Engineer: An aspartate sits between two tyrosines on a loop of the target, the bacterial divalent-cation tolerance protein CutA. We start with a 74-residue minibinder.

Target: MSGIVTVYATFAGRAEAERIGRQMVEERLAACVNILGDAHSIYRWQGQIETATETAALFKTAADRAEPLTARIITLHSYDYPAVTVWPISTSTPSYEAWVLEQCR

Starting binder: VSLEEKYEYVLEDLRRNREQFERLLDIHERYYEKYLSEEVAEEIKRDIVRTYLRRRARYLRKLEEVARRIAARQ

Predicted structure:
Amino acid sequence: MSGIVTVYATFAGRAEAERIGRQMVEERLAACVNILGDAHSIYRWQGQIETATETAALFKTAADRAEPLTARIITLHSYDYPAVTVWPISTSTPSYEAWVLEQCR
Amino acid sequence: VSLEEKYEYVLEDLRRNREQFERLLDIHERYYEKYLSEEVAEEIKRDIVRTYLRRRARYLRKLEEVARRIAARQ
């Protein structure tokens, strides 16, 4: 396993993803964020199947920053229960891993 | 979903919001205070409190509304 992770989150829209994404980089909780575009979400909520268009984003960060990054996103998020998941990175190039770790210092 | 079920959902939301607040304060003490600048850590703490109070206020308004609808069914 590498020393870095991806954190996946969806947002109500692109403006929110960009605002929170920029802030996580500024606060050194993430090295970078890739804002992918629209996700068409289908889910069950309180007994009903619902849909929404959301903006998906991928954050790269140090493994030991995953918890505080997730917590910060939850705090800033417009949703009460945002979908934020941590994806382990099995391997990465050594130069990329080093760059990510350096940004989170 | 019955009004009684909606009432219970809002009570659960209030509980979850408080639990999340407590967890976020714990993370603040364990991580942000140690690894981020004092200025950023303090800013994060203010955000944690503000978000908790905002969500709590919204849930309390929802609870009051559902209670009024239950009472109106007499």

What does it face?

Analyst: That loop, with Asp80, and a helical surface carrying Glu67 and Arg72. The structures are models, so every effect on binding is a prediction. Each trial is compared with the reference, the best design so far.

Engineer: In the binder's first helix, Arg30 forms a salt bridge with target Glu67. What does R30H do?

Analyst: Predicted affinity holds steady, so the reference stays. His30 makes no lasting target contact, suggesting the bridge is dispensable.

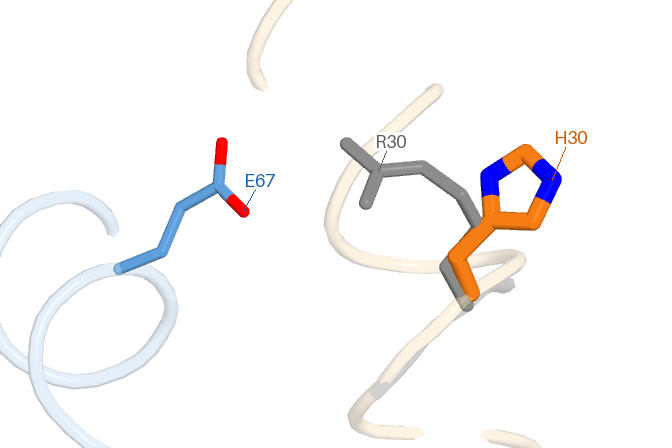
R30H near target Glu67, with the old side chain gray, the new one orange and target residues blue. Each close-up shows one of several predicted models, with close polar atoms joined by dashes; some don't hold up in repeat predictions, and the text doesn't count them.

Engineer: And R58K, in the second helix, where arginine pairs with target Asp80?

Analyst: It comes out level in the prediction and is not kept. Lysine preserves the salt bridge, so either positive side chain seems adequate.

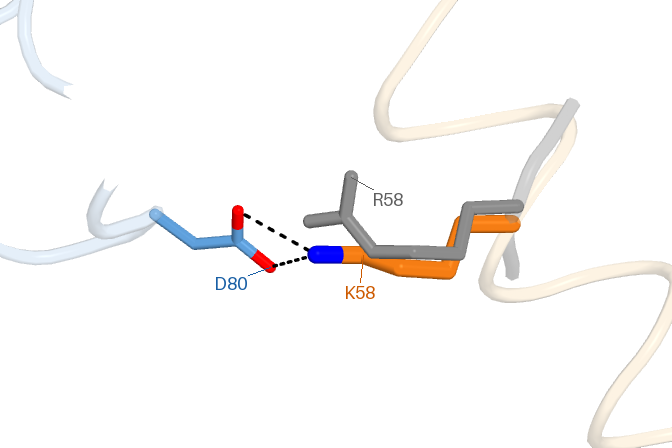
R58K beside target Asp80.

Engineer: L24M comes with I44L. Leu24 rests on target Ala71, and Ile44, in the second helix, on target Arg72.

Analyst: The pair comes out behind in the prediction and is dropped. Met24 adds target Ile74 to its contacts, and Leu44 still meets Arg72. That doesn't explain the loss or single out either edit.

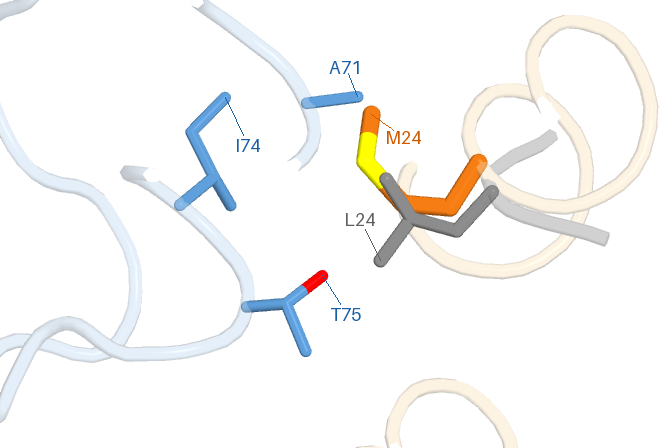
L24M with target Ala71, Ile74 and Thr75.

Engineer: What about D13S with D47G? Asp13 grazes target Tyr81, while Asp47 forms a salt bridge with target Arg72.

Analyst: Predicted affinity falls sharply, and both are discarded. Ser13 gains a backbone hydrogen bond with Tyr81, but Gly47 only brushes target Thr75. Losing the bridge and putting flexible glycine in a helix are plausible costs, though neither edit is isolated.

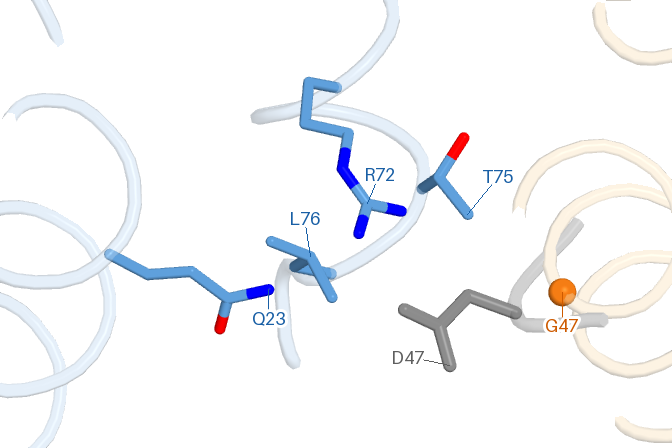
D47G with target Gln23, Arg72, Thr75 and Leu76.

Engineer: Arg16, in the first helix, lies against target Tyr81. How does R16M fare?

Analyst: The calculation is indifferent, so arginine stays. Methionine lies against Tyr81 too, suggesting that packing matters more here than charge.

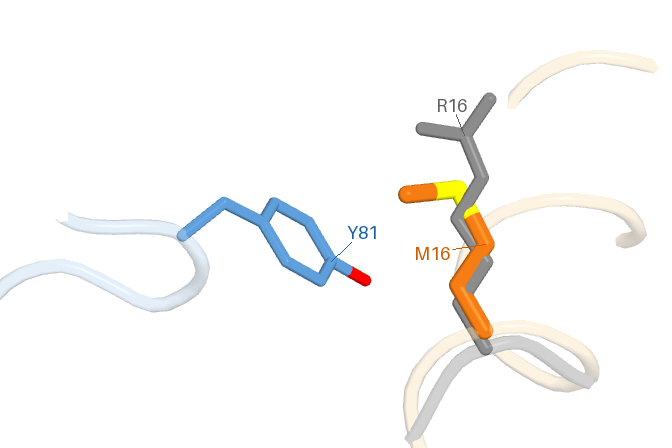
R16M against target Tyr81.

Engineer: Now Y9R with R55K. Tyr9 packs against target Gln46. Arg55 pairs with target Asp80 and hydrogen-bonds to the backbone of target Ile74, His77 and Tyr79.

Analyst: This is disfavored by the calculation and set aside. Arg9 hardly reaches Gln46, Lys55 merely skims Tyr79 and Asp80, and binder Thr51 stops packing on target Thr75. Lysine probably cannot reproduce the network of arginine's broad guanidinium group, but Y9R may contribute.

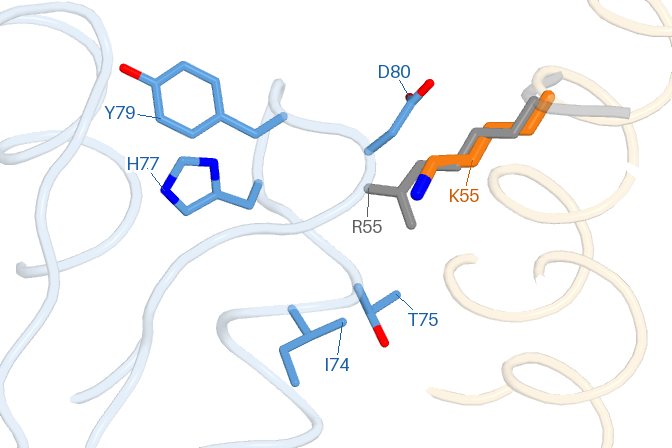
R55K with target Ile74, Thr75, His77, Tyr79 and Asp80.

Engineer: Neighboring Arg54 just brushes target His77. What about R54N?

Analyst: Predicted affinity is about the same, and the reference stands. Asn54 has no steady target contact, so the position looks peripheral.

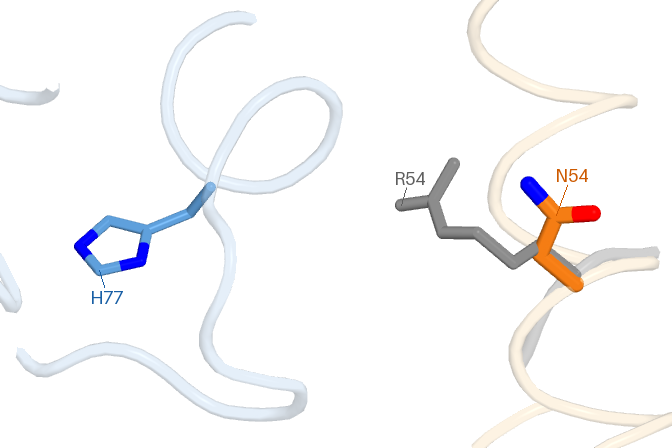
R54N near target His77.

Engineer: Gln20, in the first helix, packs against target Ile74. What happens with Q20R?

Analyst: Predicted affinity rises, and this becomes the reference. Arg20 keeps that packing and hydrogen-bonds to the backbone of target Asp80, while binder Asp13 settles against target Tyr81. Arginine's length likely lets it both pack and reach the loop.

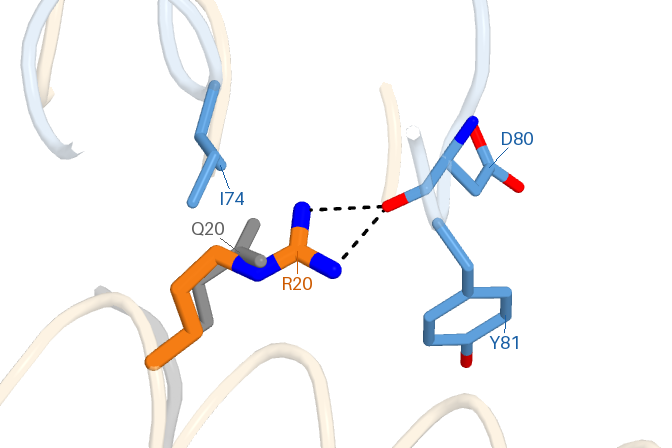
Q20R with target Ile74, Asp80 and Tyr81.

Engineer: L24V shortens the leucine resting on target Ala71. What follows?

Analyst: A tie in the prediction, so leucine stays. Val24 only grazes target Ala71 and Thr75, and binder Asp47 gains packing on target Arg72. Leucine's contact apparently adds little.

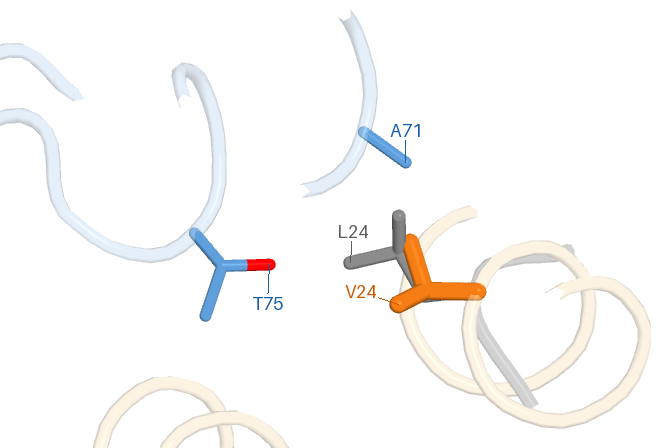
L24V with target Ala71 and Thr75.

Engineer: Take E43K with I44A. Glu43 sits near the like charge of target Glu27, and Ile44 packs on target Arg72.

Analyst: Together they come out ahead in the prediction, and both enter the reference. Lys43 also has a like-charged neighbor, Arg72, so charge relief is no clear explanation. Ala44 still touches Arg72, binder Tyr32 now packs there too, and binder Asp47 meets target Leu76, although Asp13 loses its packing on Tyr81. Alanine may allow a closer fit, but the credit cannot be divided.

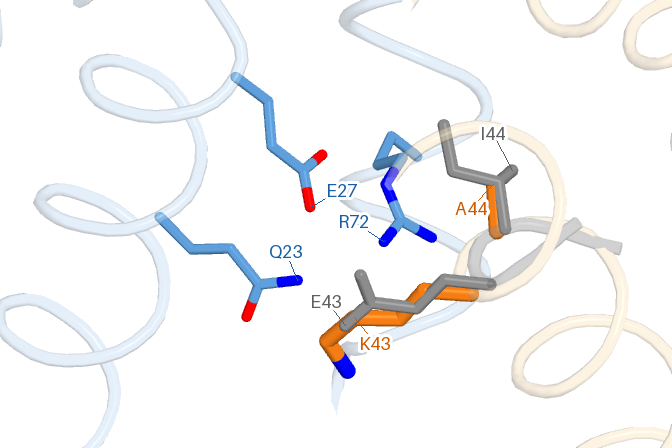
E43K and I44A with target Gln23, Glu27 and Arg72.

Engineer: And L24S, putting a small polar residue where leucine meets target Ala71?

Analyst: Predicted affinity shows no real change, and it is not adopted. Ser24 scarcely touches target Thr75, again suggesting that bulk here is optional.

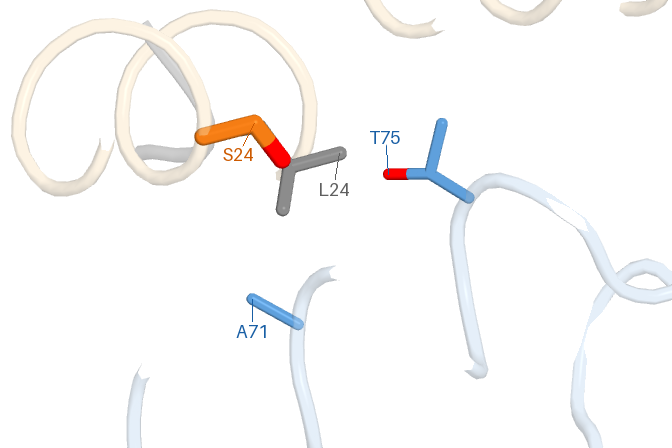
L24S with target Ala71 and Thr75.

Engineer: Y32L comes with A44E. Tyr32 packs on target Leu29, Pro68 and Arg72, hydrogen-bonding to the backbone of the latter two. Ala44 touches Arg72.

Analyst: The pair falls far behind in the prediction and is dropped. The model cannot place this binder with confidence, so its contacts are unknown. Leucine lacks tyrosine's ring and hydroxyl, and glutamate might crowd position 44 despite complementing Arg72's charge. Either could be responsible.

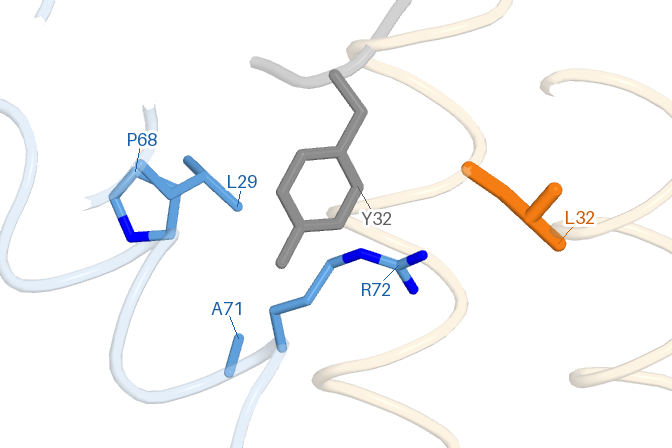
Y32L, laid onto the earlier design's pose, with target Leu29, Pro68, Ala71 and Arg72.

Engineer: Tyr59, in the second helix, packs against target Asp80 and hydrogen-bonds to it. What does Y59F do?

Analyst: The calculation has no preference, so tyrosine remains. Phe59 keeps the packing, and binder Asp13 regains its own on target Tyr81. The hydroxyl seems expendable.

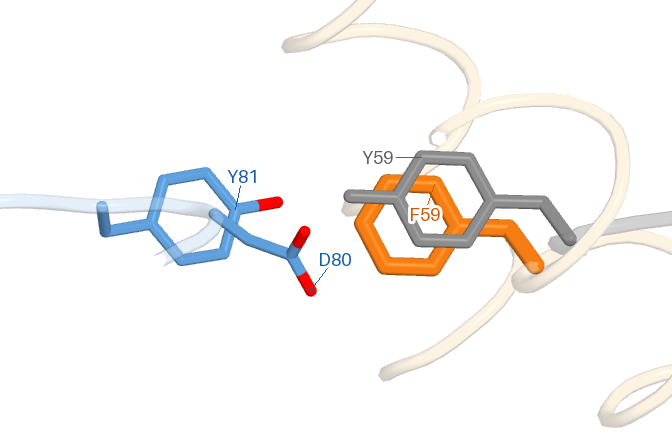
Y59F with target Asp80 and Tyr81.

Engineer: What about A44L alone, where alanine touches target Arg72?

Analyst: It is strongly disfavored by the calculation and discarded. Leu44 still meets Arg72, but binder Tyr32, Val40 and Asp47 lose packing on target Arg72, Glu27 and Leu76, respectively. New packing by binder Arg20 and Tyr31 does not compensate. Leucine probably wedges the surfaces apart, which fits the other designs with larger residues here.

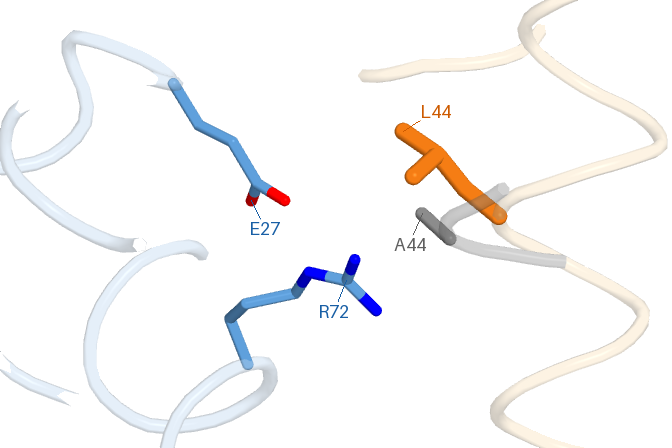
A44L with target Glu27 and Arg72.

Engineer: Consider D13E with R20E. Asp13 now hydrogen-bonds to target Tyr81. Arg20 contacts target Ile74 and the backbone of Asp80.

Analyst: Predicted affinity falls, so neither is kept. Glu13 retains its bond and adds packing, while Glu20 loses the backbone bond and hardly meets Ile74. A negative charge near Asp80 is the likelier cause, though untested alone.

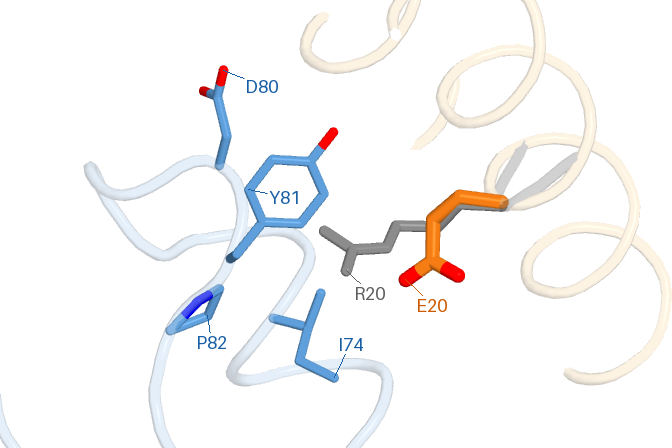
R20E with target Ile74, Asp80, Tyr81 and Pro82.

Engineer: Tyr31, in the first helix, packs on target Leu29, Arg65 and Pro68 and hydrogen-bonds to Arg65. How does Y31N fare?

Analyst: It is favored by the calculation and becomes the reference. Asn31 hydrogen-bonds to target Glu67 and still touches Pro68. Binder Lys34 gains contacts with target Arg65 and the backbone of Asp64, and binder Leu36 with target Glu27. Binder Ile27 and Tyr32 give up some contacts, so the smaller side chain seems to let this end reseat.

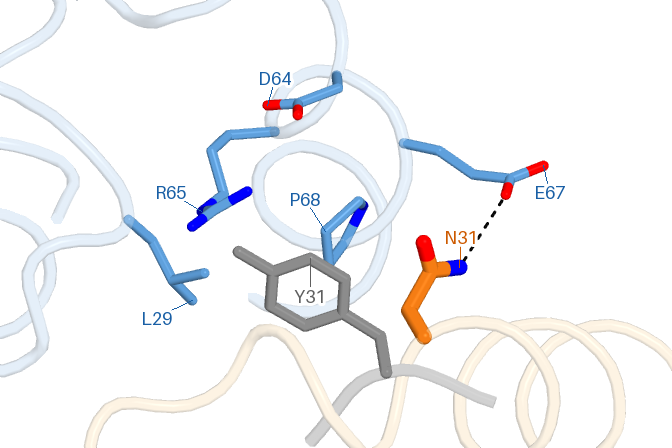
Y31N with target Leu29, Asp64, Arg65, Glu67 and Pro68.

Engineer: Which design is best overall?

Analyst: That one, carrying Q20R, E43K, I44A and Y31N. It comes out far ahead of the start in the prediction, with a confidently modeled interface.

Final binder: VSLEEKYEYVLEDLRRNRERFERLLDIHERNYEKYLSEEVAEKAKRDIVRTYLRRRARYLRKLEEVARRIAARQ

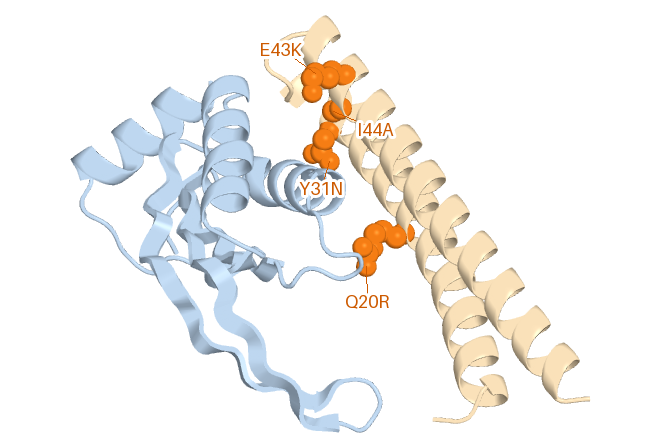
The final complex, with the target pale blue, the binder pale orange and side chains that differ from the start as orange spheres.

Engineer: So what does this target want from a binder?

Analyst: At the target's Asp80 loop, the predictions favor binder Arg20 for reach and backbone bonding, and probably Arg55 for its hydrogen-bond network. Against target Arg72, they favor small Ala44 and probably acidic Asp47. Near target Glu67, they favor a compact polar residue, Asn31. Tyr32 is worth keeping, though like Asp47, Arg55 and Lys43 it is never changed alone.

Binder positions 16, 24, 30, 54, 58 and 59 tolerate the single edits tried. The predictions argue against leucine at 44 and, less certainly, against glutamate at 20 or 44, glycine at 47 and lysine at 55.